# Designing a minibinder against an Acetobacteraceae DUF3102 protein

A tryptophan, the only one in the sequence, marks one side of the binding site on this DUF3102 domain-containing protein from Acetobacteraceae. The binder was a helical protein of 76 residues. All structures and effects on binding came from a prediction model, and none were measured.

Target: MNRPEDYVREIDKLWAEAQKRFLTIGRYLRHAIQANKGEFESKILPQLPFGRAVAYQLREVAEAVESKRFKEAELPRSYSAAYYLTLIPEKQISLARSRGLVRPQAARSEIMRFLKELAPVNTSEVKRQELLTKRREQIMKRIAKLREEMAEIDQELGKVAAIEGEAEEVQA

Starting binder: GLSPKVQNAIYALARIKAQAASGELSDEETREKLKDTARKLLGDEVDDEELAMMDNKDLAQLVLHGIFDKAREEAQ

Here is the predicted structure of the unmutated complex.
């Protein structure tokens, strides 16, 4: 094992094994968040060997497979390359496929170059805006739920007010 | 072998982890060294806004997996 091609073969094997583990980790993270509502960030994440950003990336790759946007076998073996692949807009996926970006050997650099072609704006800004948009959507869902609860309370208060109005009318 | 860029990233990551574990580096010093390592390794594939959203665990993972990505690209 002294030739470059021997090292490539062994690294590829280890990379393929790591890919399967990263997808499994991403799936487990999605379950852990659902099962531990409100406590994932405070009790689980600090004990993990990665932080919030990597956890988010692993979940996004797993979600893309679970939603069948990509097949597991076609994803780049690097989790970060796979993550950047998930940032490609839906209408541009077939172009990305025709350029060979949806394959196990696809490099992070190839995908990043493609993303820069699509969005002349800084790729980091696009990713940041996407994260902020998801956070805003999460907040909007919480607001909608709270509004539903307020509507239920208002209905109960309306019943109380109607009863009080009837009592006042009788006394007058 | 591995290119100097990749070798330097491997040594930097190992040294930074050792210095952080020994208390020689503060969390902020560790953060800045990891960001510098990522910039040298990945170049224009990262930017300051992406790095700003990462804590030290994320940065260490970015550097580690960047090392594997670059080594694989160079072997092709």
């Amino acid at each position: 094992m002294n030739r470059p091609e021997d090292y490539v073969r062994e690294i590829d094997k280890l990379w393929a094994e790591a890919q399967k583990r990263f997808l499994t980790i991403g799936r487990y993270l999605r379950h852990a968040i659902q099962a531990n509502k409100g406590e994932f960030e405070s009790k689980i994440l600090p004990q993990l060997p990665f932080g919030r950003a990597v956890a988010y990336q692993l979940r996004e790759v797993a979600e893309a497979v679970e939603s069948k946007r990509f097949k597991e076998a076609e994803l780049p073996r690097s989790y970060s390359a796979a993550y950047y692949l998930t940032l490609i807009p839906e209408k541009q996926i077939s172009l990305a496929r025709s350029r060979g970006l949806v394959r196990p050997q696809a490099a992070r650099s190839e995908i990043m170059r493609f993303l820069k072609e699509l969005a002349p704006v800084n790729t980091s800004e696009v990713k940041r805006q996407e994260l902020l948009t998801k956070r805003r959507e999460q907040i909007m869902k919480r607001i909608a739920k709270l509004r539903e609860e307020m509507a239920e309370i208002d209905q109960e208060l309306g019943k109380v007010a109607a009863i009080e109005g009837e009592a006042e009318e009788v006394q007058a | 072998g591995l290119s100097p860029k990749v070798q330097n990233a491997i040594y930097a990551l190992a040294r930074i982890k050792a210095q952080a574990a020994s208390g020689e580096l503060s969390d902020e010093e560790t953060r800045e060294k990891l960001k510098d390592t990522a910039r040298k390794l990945l170049g224009d594939e990262v930017d300051d806004e992406e790095l700003a959203m990462m804590d030290n665990k994320d940065l260490a993972q970015l550097v580690l997996h960047g090392i594997f990505d670059k080594a694989r690209e160079e072997a092709q």

Initially, the binder's fourth helix ran from the target's P49–G51 loop past target Y79 and W15, while binder E45 and E50 paired with target R108. Each variant was compared with the parent sequence, the best design up to that point. Residues below are the binder's unless marked as the target's.

## M54→F + K57→R

Predicted binding was stronger. K57, on helix 4, had hydrogen-bonded to the backbone of target P46 and L48. Arginine, with more donors, also reached target L45 and F50, while loop residue F54 packed against target A53. Either could have helped, and both were kept.

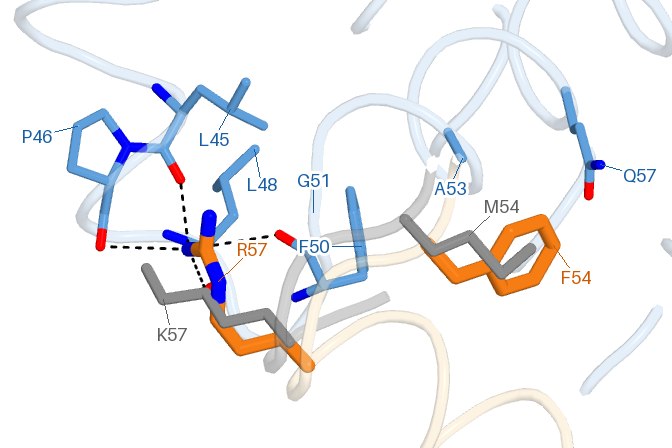
K57→R and M54→F near target L45, P46, L48, F50 and A53, with old side chains gray, new ones orange and target residues blue. The close-ups each come from a single predicted structure, whose polar contacts are dashed; the discussion ignores those that don't recur across predictions.

## L64→Q

This substitution was predicted to be highly advantageous and was carried forward. Neither residue made steady target contact from this helix 4 position. Nearby, Q61 and H65 gained hydrogen bonds to target Y79 and S78, respectively, suggesting an indirect effect on how the helix sat.

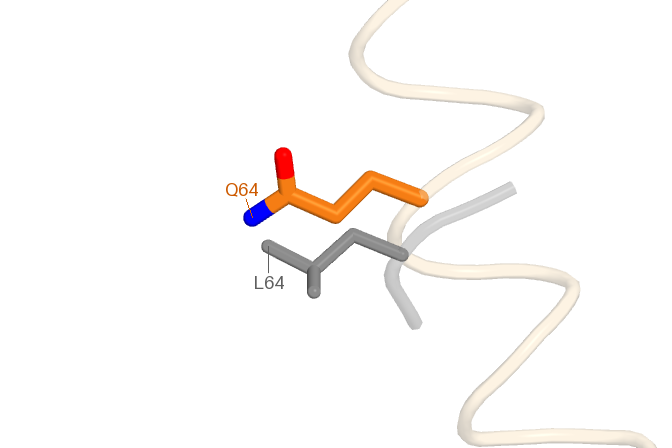
L64→Q, with no target residue close enough to be drawn.

## K35→E

The variant had weaker predicted binding. On helix 2, glutamate formed a salt bridge with target R142 where lysine had no steady partner. However, the bridges from D44 to target K116 and E45 to target R108 disappeared, perhaps outweighing that gain.

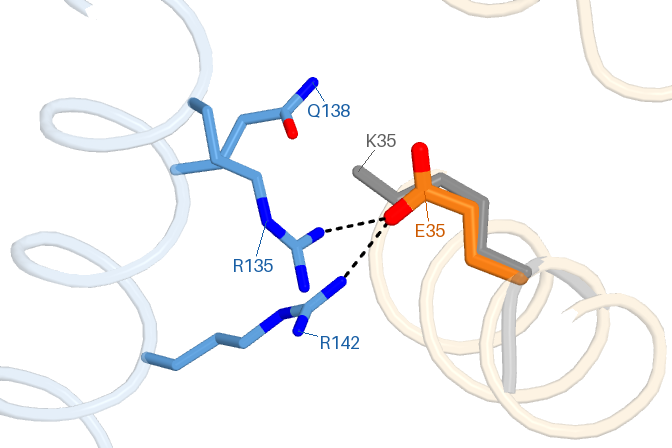
K35→E near target R135, Q138 and R142, with the old binder overlaid on the new pose.

## E28→L + M53→R + F54→M + H65→D

Together, these were predicted to stabilize the complex, and all entered the parent sequence. H65 had hydrogen-bonded to target S78. Aspartate, a compact acceptor on helix 4, bonded to target S78 and S80 and the backbone of target Y79 and S80. That network was a plausible contributor, though not isolated here. L28 had no steady contact, and R53 and the restored M54 only grazed the target.

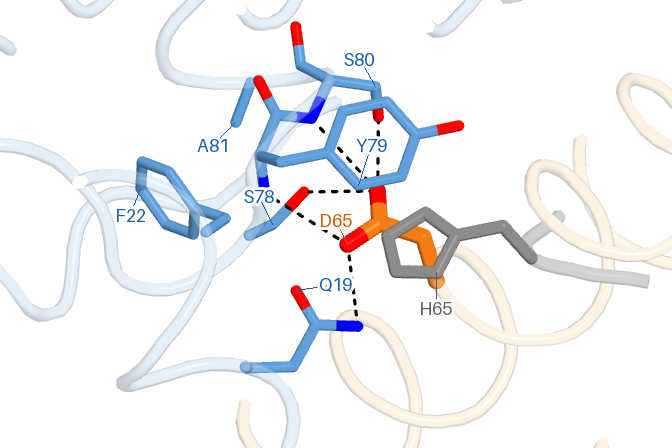
H65→D beside target S78, Y79 and S80.

## F68→E + R72→D

The pair was predicted to be tolerated, with no clear change, so the parent sequence stayed. F68 had packed against target W15 and R72 against target R77, whereas the acidic replacements only brushed them. These helix 4 contacts appeared dispensable.

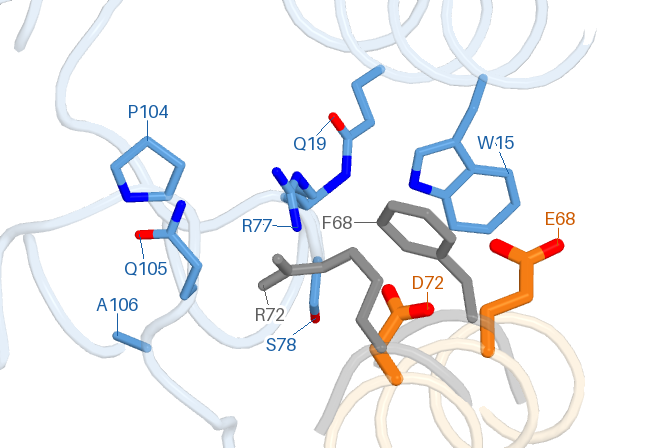
F68→E and R72→D near target W15 and R77.

## D65→L + F68→S

Predicted binding was much weaker. Leucine still lay against target Y79 but could not make aspartate's hydrogen bonds, and S68 lost target W15. Since the previous variant had tolerated reduced tryptophan contact, position 65 was the likelier cause.

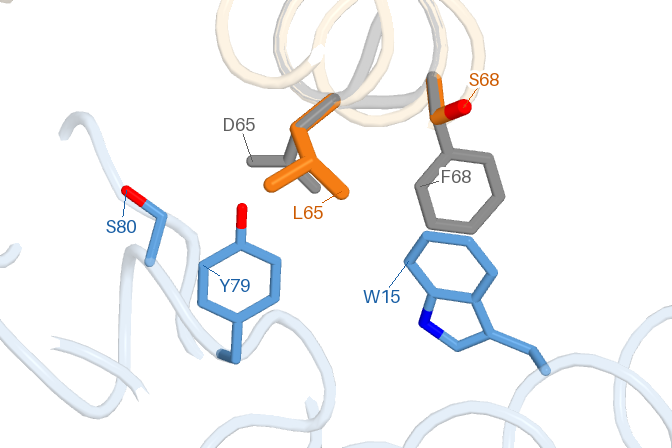
D65→L and F68→S near target W15, Y79 and S80, with the old binder overlaid on the new pose.

## I10→L + R57→P

These substitutions were predicted to destabilize the complex severely. Position 10, on helix 1, had no steady target contact either way. P57 touched target F50 but lost all of arginine's bonds to the target backbone, probably the main cost because proline has no donor.

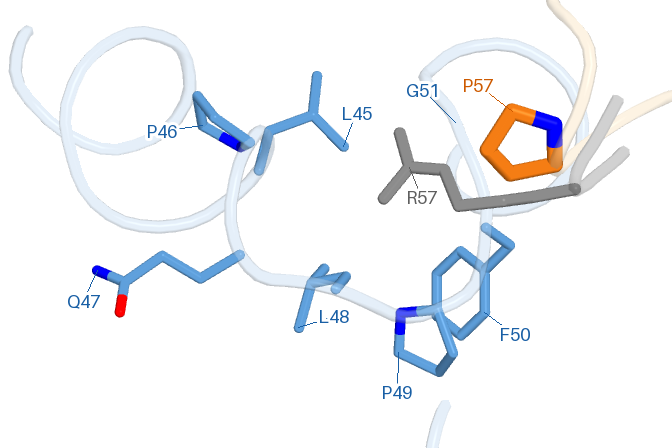
R57→P beside target L45, P46, L48 and F50.

## K35→E + E45→A

The combination was predicted to be advantageous and became the parent sequence. E35 now paired with target R135. In the loop, A45 gave up glutamate's salt bridge to target R108 but kept the backbone hydrogen bond and packed against target R108 and S109. K35→E alone had been unfavorable in an earlier parent, so its value may have depended on context.

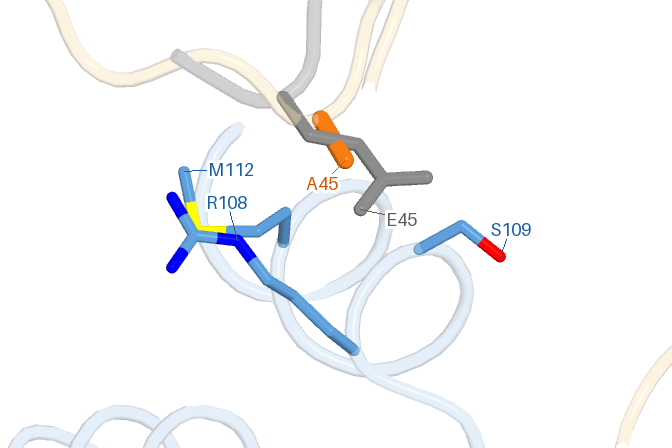
E45→A near target R108, S109 and M112, with the old binder overlaid on the new pose.

## E49→F + F68→L

The model predicted far weaker binding. E49, on helix 3, had rested against target L131, which phenylalanine scarcely reached, while L68 still packed against target W15. The binder shifted and D65 lost its bonds to the target backbone, so the harm may have spread beyond the substituted positions.

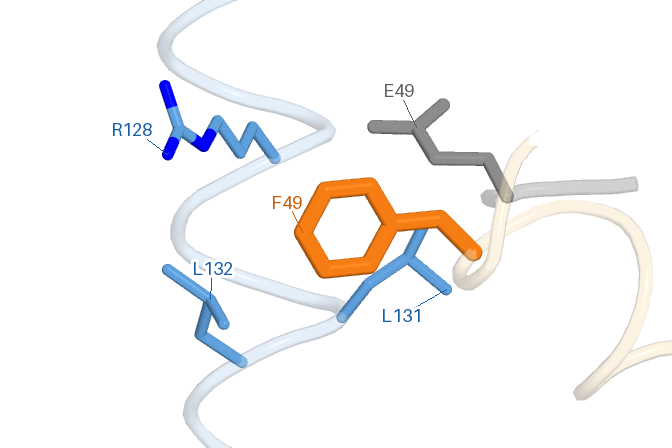
E49→F near target R128, L131 and L132, with the old binder overlaid on the new pose.

## D65→A

Alanine here was predicted to be damaging. It retained contact with target Y79 but lost every hydrogen bond to target S78–S80. As a single substitution, it gave the clearest evidence that the carboxylate contributed.

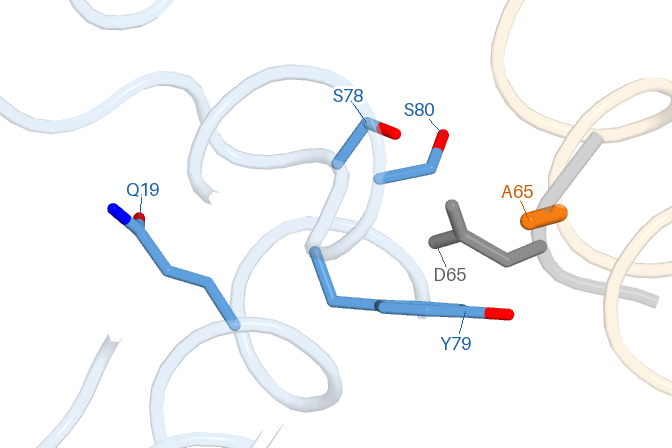
D65→A beside target S78, Y79 and S80.

## R31→N + R39→D + R57→V + I67→F

This set was predicted to be severely damaging, and the model could not place the binder reliably. R31 and R39, on helix 2, had sat near like charges, target R142 and R135, and I67 had no steady contact. Losing R57's hydrogen bonds was a plausible but unproven cause.

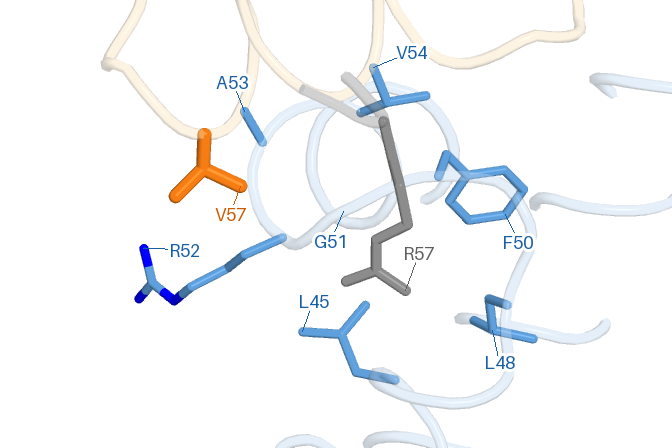
R57→V near target L45, L48 and F50, with the variant overlaid on the earlier design's pose.

## R57→F + F68→V

Predicted binding fell sharply, again without a dependable placement. Phenylalanine could not donate arginine's hydrogen bonds to the target backbone, and valine removed the ring that had met target W15. The pattern across variants pointed toward position 57.

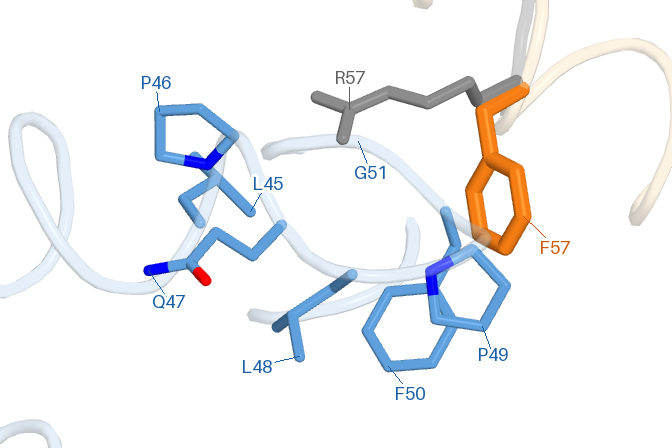
R57→F near target L45, P46, L48 and F50, with the variant overlaid on the earlier design's pose.

## R39→N + E50→D + D65→W + R72→Y

The complex was predicted to be greatly destabilized. W65 packed against target F22, V54, L58 and Y79 but abandoned aspartate's hydrogen bonds. On helix 3, the shorter D50 kept its bond to target Y84 but lost target Q57 and R108. Y72 traded a salt bridge with target D12 for a hydrogen bond and contact with target W15, and N39 had no steady partner. Added packing apparently could not offset the polar losses.

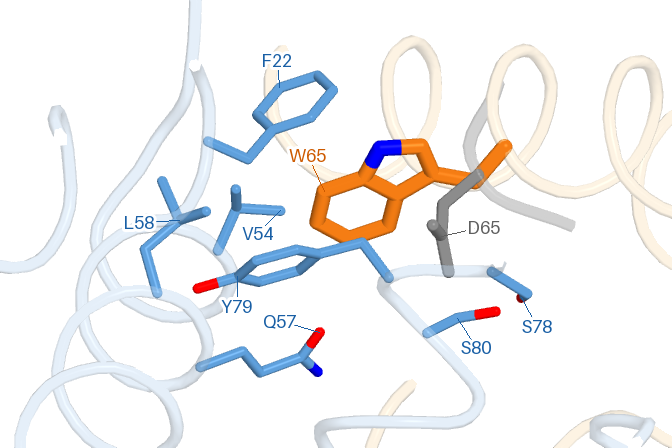
D65→W among target F22, V54, L58 and Y79.

## A45→L + R53→K

Much weaker binding was predicted. L45 touched target S109 and R113 but lost the backbone bond to target R108, and E50 lost target Y84. Position 53 only skimmed target A53 either way, so leucine may have displaced the loop.

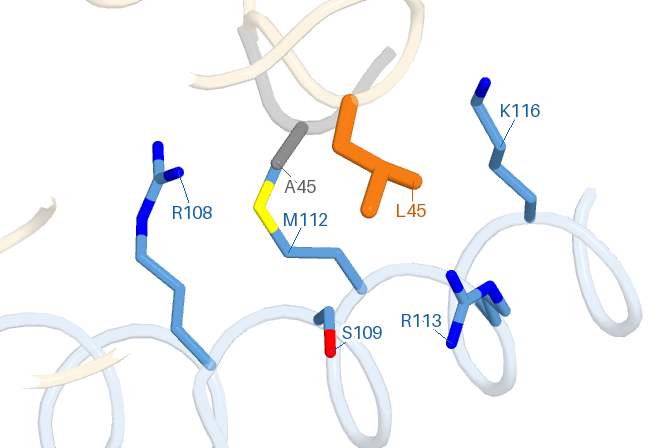
A45→L near target R108, S109 and R113.

## R31→M + E49→R

This pair was predicted to be strongly damaging. M31 removed a like-charge approach to target R142 and packed against target K141. R49 lost glutamate's contact with target L131 and barely reached target E130. A positive charge may have suited this largely basic helix poorly, though the contacts did not establish that.

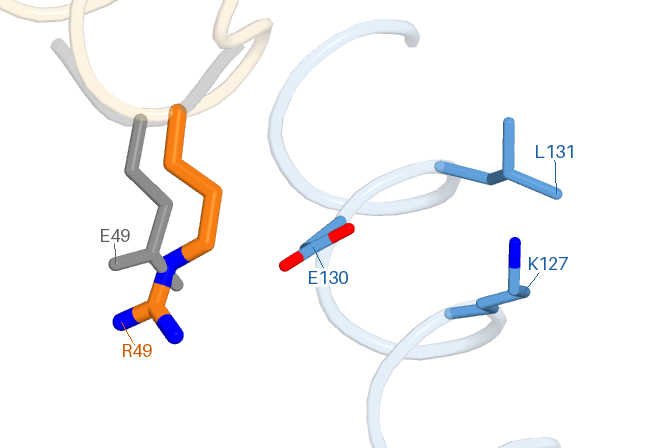
E49→R near target K127, E130 and L131.

## E49→Q + R53→Q + D65→Q + R72→F

Predicted binding was weaker. Q49 lost target L131, Q53 remained peripheral, and F72 exchanged the salt bridge with target D12 for packing against target W15. Q65 kept only the hydrogen bond to target S78, suggesting that a longer, neutral side chain could not reproduce aspartate's network.

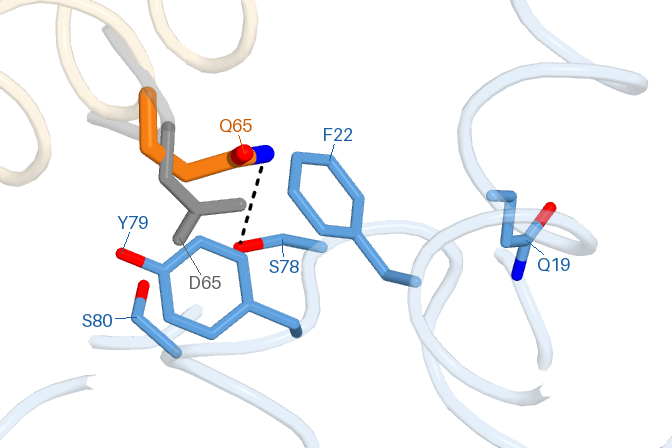
D65→Q beside target S78, Y79 and S80.

## What the predictions favor

The best design came from the K35→E + E45→A variant. It carried E28→L + K35→E + E45→A + M53→R + K57→R + L64→Q + H65→D, and its confidently modelled interface had much stronger predicted binding than the start.

Final binder: GLSPKVQNAIYALARIKAQAASGELSDLETREKLEDTARKLLGDAVDDEELARMDNRDLAQLVQDGIFDKAREEAQ

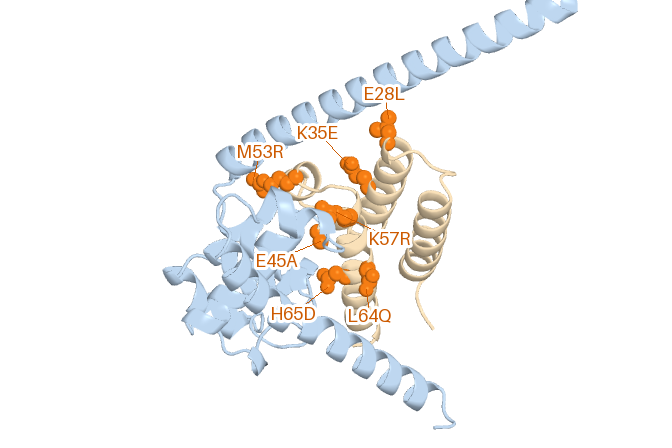
The whole final complex, with the target pale blue, the binder pale orange and side chains that differ from the start as orange spheres.

The predictions favor two polar anchors on helix 4: arginine at 57, donating hydrogen bonds to the backbone around target L45–F50, and aspartate at 65, accepting them from target S78–S80. Every variant with a nonpolar residue at either position had weaker predicted binding. Between the anchors, D58 bonded to the target backbone at G51, A53 and V54, though it was never varied. Glutamine was strongly preferred to leucine at 64 despite lacking steady target contact.

With less certainty, since they were tested in combinations, the predictions favor glutamate at 50 for target Q57, Y84 and R108, glutamate at 49 beside target L131, and alanine at 45 together with glutamate at 35. Leucine at 45 is best avoided, while packing against target W15 appeared optional. Above all, the predictions argue against trading the anchors' hydrogen bonds for hydrophobic bulk.